The starting design was a 93-residue minibinder modelled against LeuO, a helix-turn-helix transcriptional regulator from Pseudomonas.

Target: MKRNDLRSIDLNLLVVFEALIQERNVTRAASRLSMGQPAVSGALRRLRALFNDPLFKRTGREMKPTPRAISVAQTLGPALDSVCNAIANAQD

Starting binder: GYSKKFIKTLMKIYEEVAKDFGLNKKERKKLGKDFLKEFLAELEKSPKDKKEFLEGFESEDPEEVEDMMYSFADKFLRQKLGIPEGAPPKRNQ

The binder's fourth helix lay across the target's Val26, Thr27 and Ser41 and reached the strands bearing Arg58 and Met63. Its second and third helices met the target around Pro38, and its acidic side chains paired with several target arginines. All structures and outcomes here were computed, so every statement about binding is a prediction, not a measurement.

## Round 1: E64P

The binder's Glu64, early in helix 4, packed against the target's Leu44 and Arg45 and made salt bridges with Arg45 and Arg48. Compared with the starting design, E64P showed a large gain in predicted affinity and became the current lead. Proline gave up those salt bridges but nestled against the target's Ser41, Leu44, Arg45 and Arg48, while the binder's Asp61 took over pairing with Arg48. Proline suits a helix's first turn and may have stiffened it.

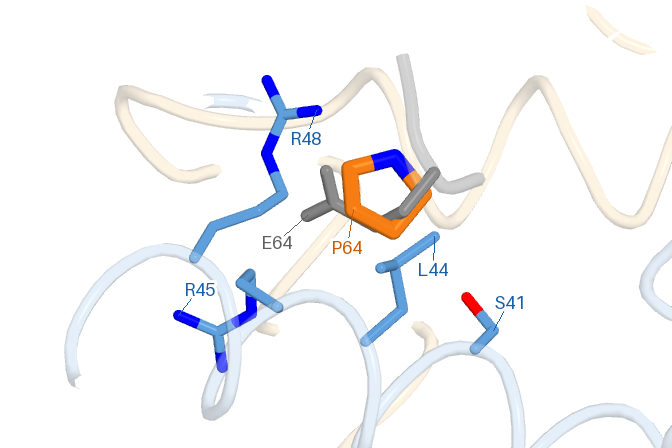
E64P beside the target's Ser41, Leu44, Arg45 and Arg48, with the old side chain gray, the new one orange and target residues blue. These views use one predicted model apiece and draw its polar contacts as dashes; the description keeps to bonds found in a majority of the models.

## Round 2: K50M

The binder's Lys50, in helix 3, had no lasting contact with the target. K50M improved predicted affinity and was carried forward. Methionine made no lasting contact either, so the interface did not explain the gain.

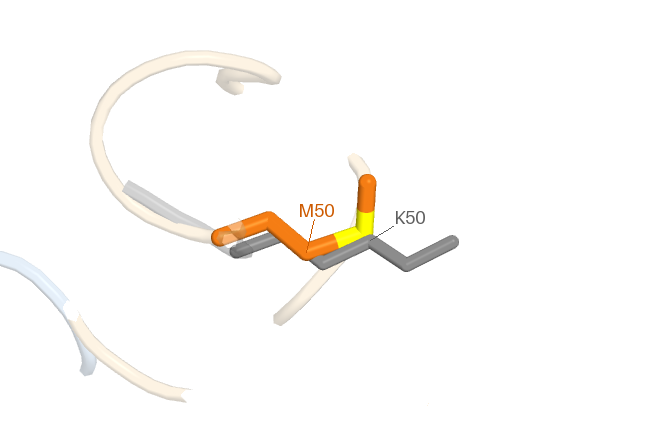
K50M, with no target residue near enough to draw.

## Round 3: E42T/L43E

In binder helix 2, Glu42 hydrogen-bonded to the backbone of the target's Gln37 and packed against Gln37 and Pro38, while Leu43 also touched Pro38. E42T/L43E was predicted to hurt binding badly. Both positions lost hold of the target, and the binder's Met68 and Phe72 slipped off the same patch. Threonine may have been too short, or glutamate too polar for the proline ring.

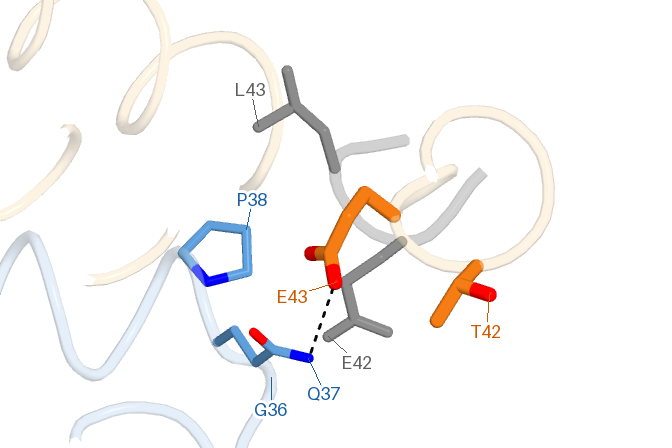
E42T/L43E near the target's Gly36, Gln37 and Pro38.

## Round 4: E63D/F72Q

In binder helix 4, Glu63 paired with the target's Arg48, and Phe72 rested on Gln37 with a backbone hydrogen bond to Thr27. For E63D/F72Q, the prediction was severe impairment. No reliable binding arrangement emerged. Either the shorter acid or the missing aromatic ring could have been responsible.

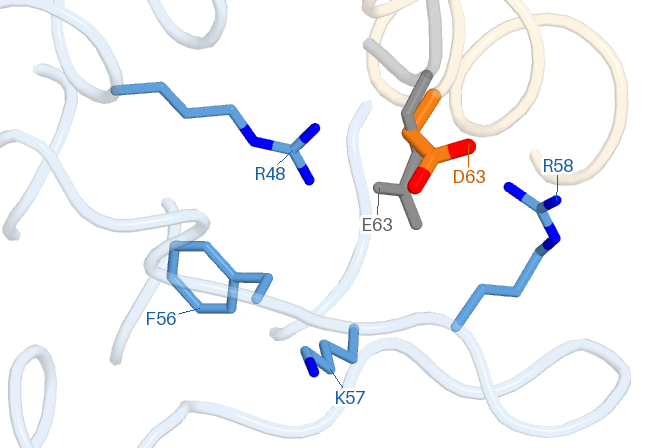
E63D near the target's Arg48, Phe56, Lys57 and Arg58.

## Round 5: M68R

The binder's Met68, in helix 4, sat against the target's Val26, Gln37 and Pro38. The binder bearing M68R was predicted to stick far worse than the current lead, and could not be placed with confidence. A largely nonpolar site on an arginine-rich target was probably a poor home for positive charge.

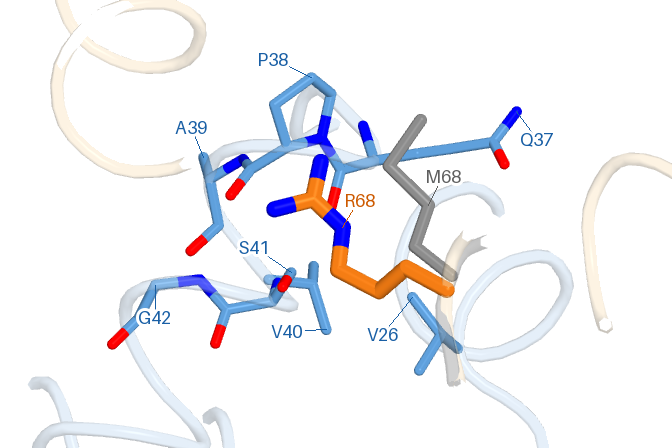
M68R laid onto the earlier pose, near the target's Val26, Gln37, Pro38 and Ser41.

## Round 6: F21Q/E63Y

Phe21, in binder helix 1, only grazed the target's Arg61, while the binder's Glu63 bridged to Arg48. Against the current lead, F21Q/E63Y showed a large loss of predicted affinity. Its position on the target was uncertain. Tyrosine could not supply the salt bridge, and glutamine may have disturbed the binder's own packing.

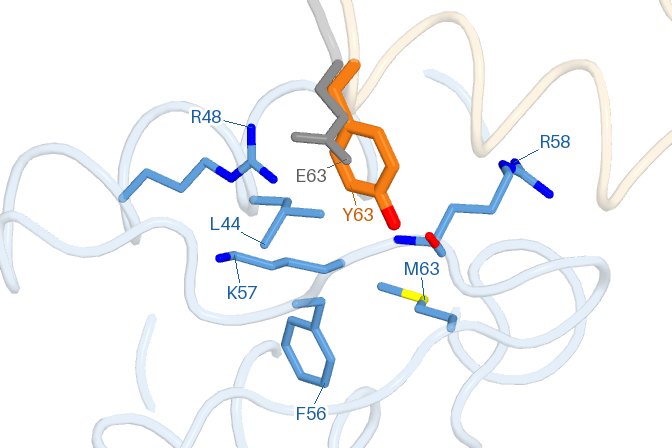
E63Y near the target's Leu44, Arg48, Lys57 and Arg58.

## Round 7: F72R/P89K

The binder's Phe72 lay on the target's Gln37, and its loop residue Pro89 touched the target's Arg61. F72R/P89K severely compromised predicted affinity, leaving no trustworthy model of the complex. Both changes traded a ring for a positive charge, plausibly unwelcome on this basic surface, though their effects could not be separated.

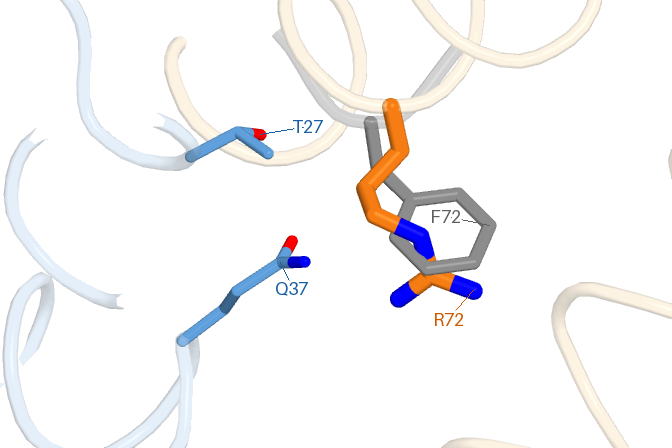
F72R near the target's Thr27 and Gln37.

## Round 8: M68K

This change returned to the binder's Met68, packed against the target's Val26, Gln37 and Pro38. M68K was predicted to hurt binding greatly, and again no convincing pose appeared. Lysine is about as slender as methionine, which pointed to charge more than bulk as the trouble.

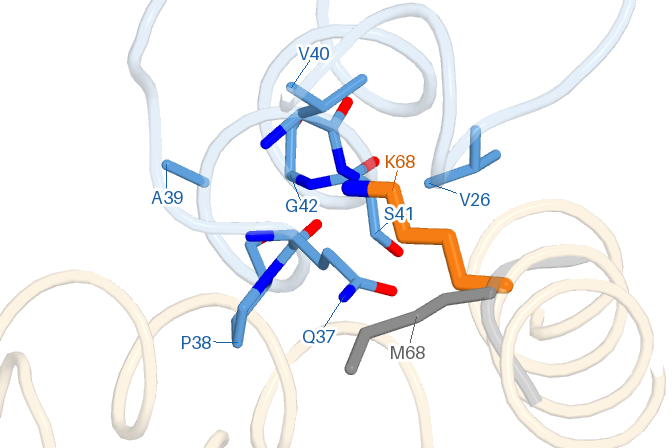
M68K laid onto the earlier pose, near the target's Val26, Gln37, Pro38 and Ser41.

## Round 9: S71I

The binder's Ser71, in helix 4, hydrogen-bonded to both the backbone and side chain of the target's Thr27. With S71I, a large impairment was predicted. Isoleucine found packing on the target's Val26 and Met63 but lost those bonds, and the binder's Glu42 let go of Gln37. Nonpolar contact apparently could not replace a small, well-placed hydroxyl.

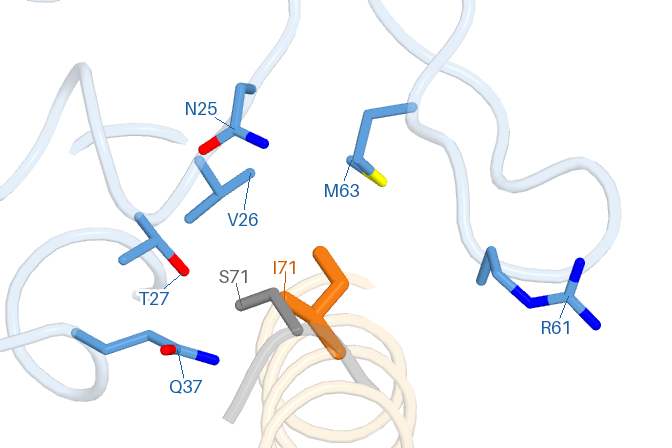
S71I near the target's Val26, Thr27, Gln37 and Met63.

## Round 10: E66D

In the current lead, Glu66 of helix 4 had no persistent target contact. The binder bearing E66D was expected to stick worse. Aspartate merely brushed the target's Arg58, and the binder's Ser59 lost its hydrogen bond to Arg45. The contacts gave no clear cause, though aspartate is the poorer helix former.

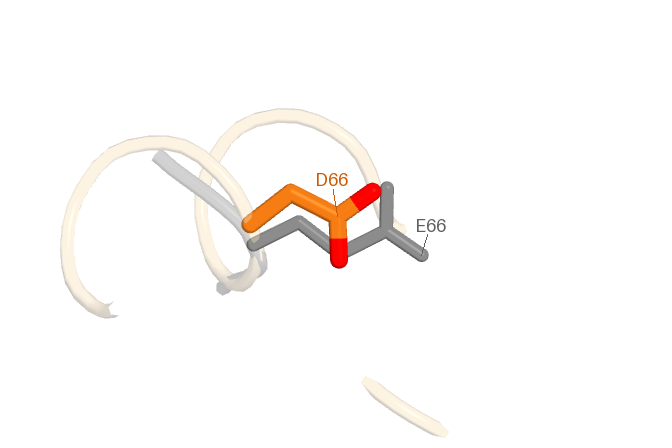
E66D, with no target residue near enough to draw.

## Round 11: S59A/M68T

The binder's loop residue Ser59 hydrogen-bonded to the target's Arg45, while its Met68 covered Val26, Gln37 and Pro38. Relative to the current lead, S59A/M68T lost a great deal of predicted affinity. Alanine scarcely reached Arg45. Threonine kept Gln37 and hydrogen-bonded to the target's Ser41, but left Val26 and Pro38. This fitted a need for a long nonpolar side chain at 68, although S59A may have contributed.

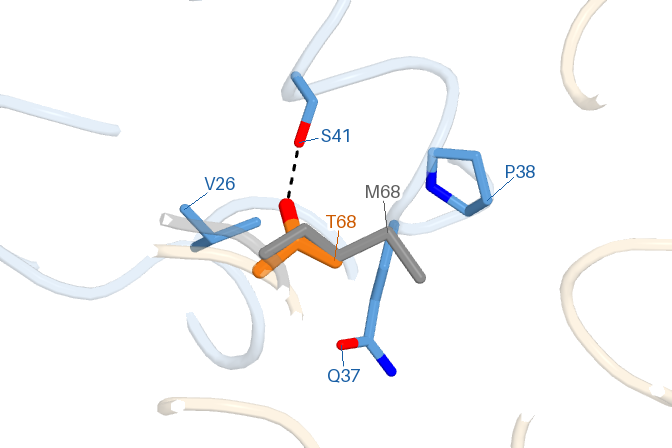
M68T near the target's Val26, Gln37, Pro38 and Ser41.

## Round 12: E52S

Glu52, in binder helix 3, lay over the target's Gly42 and formed a salt bridge with Arg46. E52S sharply reduced predicted affinity. Serine hydrogen-bonded to the target's Arg45 instead, while the binder's Ser59 lost that partner. A short, neutral side chain was apparently no substitute for an acid reaching Arg46.

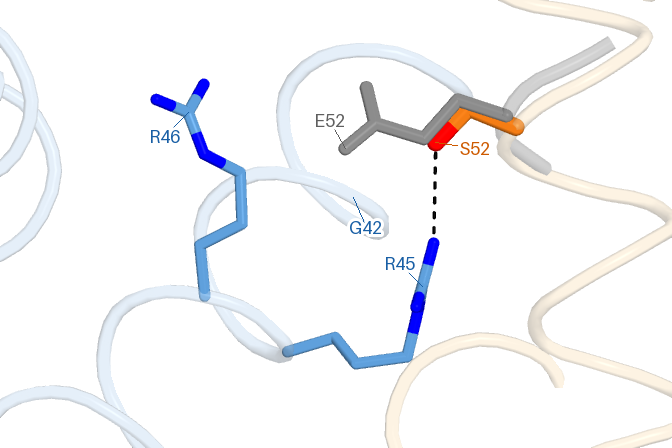
E52S near the target's Gly42, Arg45 and Arg46.

## Round 13: V17D/D20Y

In binder helix 1, Val17 lightly touched the target's Arg61, and Asp20 made a salt bridge with it. V17D/D20Y was about neutral for predicted binding and was not kept. Asp17 took over the salt bridge while Tyr20 packed against the arginine, so moving the charge probably preserved what mattered.

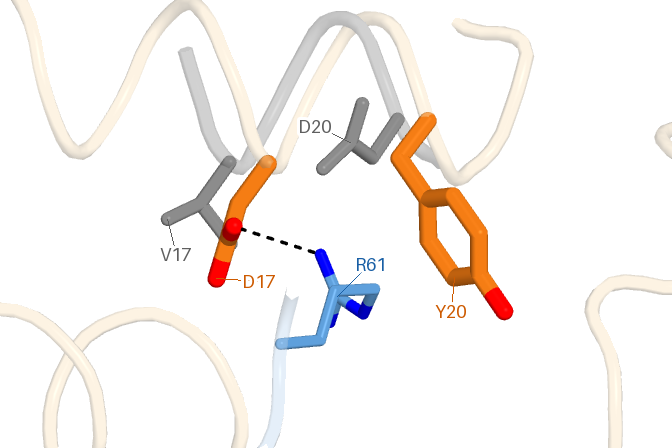
V17D/D20Y beside the target's Arg61.

## Round 14: E42G

The binder's Glu42 held the backbone of the target's Gln37 and packed against Gln37 and Pro38. For E42G, the forecast was heavy impairment, with no dependable placement on the target. Glycine removed the side chain that made those contacts and may also have loosened helix 2.

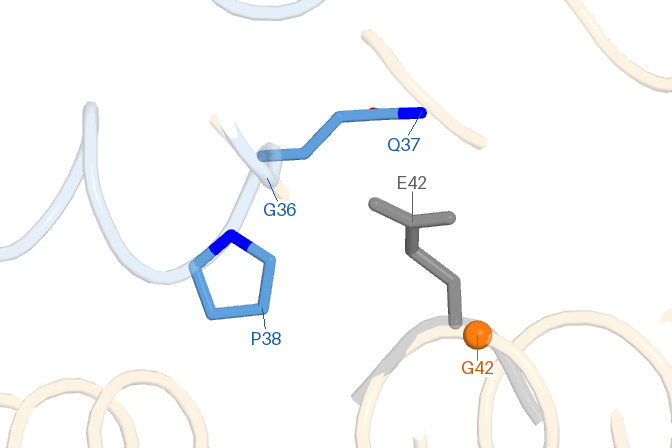
E42G laid onto the earlier pose, near the target's Gly36, Gln37 and Pro38.

## Round 15: V65A/D67F

In binder helix 4, Val65 made a backbone hydrogen bond to the target's Ser41, and Asp67 touched only the target's Met63. The V65A/D67F binder was predicted to stick better and became the current lead. Alanine kept the backbone bond, while phenylalanine spread across the target's Leu44, Phe56, Lys57, Arg58 and Met63. Filling this partly hydrophobic surface was a plausible reason, though neither change was tested alone. The binder's Ser59 lost its bond to Arg45 here too, suggesting that it was dispensable.

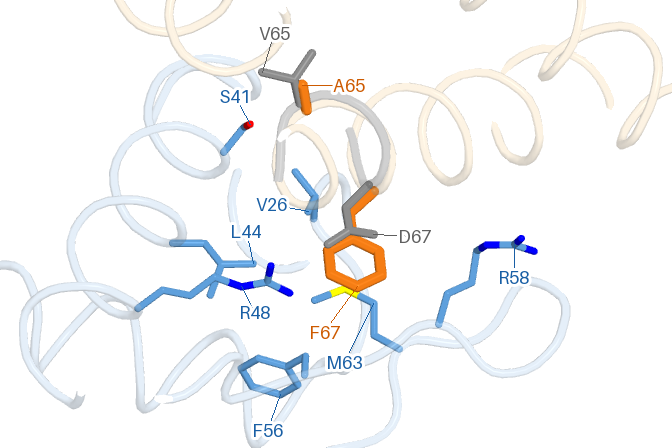
V65A/D67F near the target's Ser41, Leu44, Phe56, Arg58 and Met63.

## Round 16: E42F/F67A

The binder's Glu42 gripped the target's Gln37 and Pro38, and its Phe67 occupied the surface around Leu44 and Phe56. Compared with the current lead, E42F/F67A showed a large drop in predicted affinity. Phe42 kept the packing but not the hydrogen bond, and Ala67 only skimmed the target's Val26 and Met63. Either loss could have accounted for the drop.

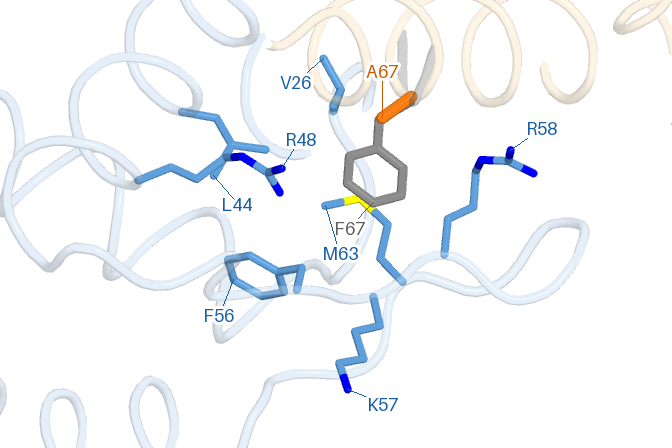
F67A near the target's Val26, Leu44, Phe56 and Met63.

## Round 17: D49Y/E85R

Asp49, in binder helix 3, touched the target's Ala39, and the binder's loop residue Glu85 paired with Arg28. D49Y/E85R lowered predicted affinity and was dropped. Tyrosine added packing on the target's Pro38, but Arg85 put a like charge beside Arg28. That repulsion may have outweighed any benefit.

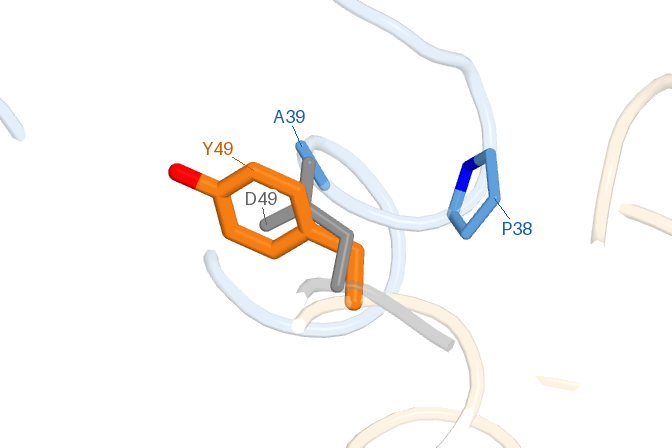
D49Y beside the target's Pro38 and Ala39.

## The resulting design

The best design came from round 15 and carried K50M/E64P/V65A/D67F. Its interface was modelled with confidence, and it was predicted to bind far better than the start.

Final binder: GYSKKFIKTLMKIYEEVAKDFGLNKKERKKLGKDFLKEFLAELEKSPKDMKEFLEGFESEDPEPAEFMMYSFADKFLRQKLGIPEGAPPKRNQ

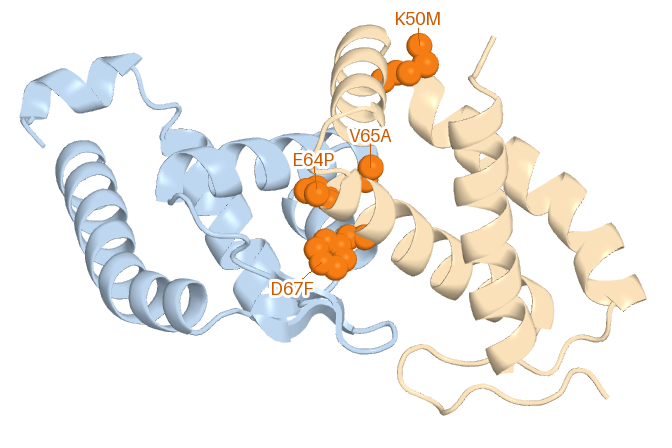
The final complex, with the target pale blue, the binder pale orange and the changed side chains as orange spheres.

## What this target wants

The predictions favored an interface built on binder helix 4: proline at 64 against the target's Leu44 and Arg45, long, nonpolar methionine at 68 over Val26 and Pro38, and a small hydroxyl at 71 for Thr27. Paired changes also supported, less certainly, aromatic rings at 67 and 72.

Around that core, the models favored binder glutamates at 42 for the backbone of the target's Gln37, at 52 for Arg46, and probably at 63 for Arg48 and 85 for Arg28. The acid facing the target's Arg61 appeared movable. Away from steady contact, methionine at 50 and glutamate at 66 were preferred for unclear reasons.

The predictions argued against placing positive charge at this basic interface, especially at binder position 68, against shortening the side chains at 42, 52 or 68, and against trading the hydrogen bonds of Ser71 for bulk.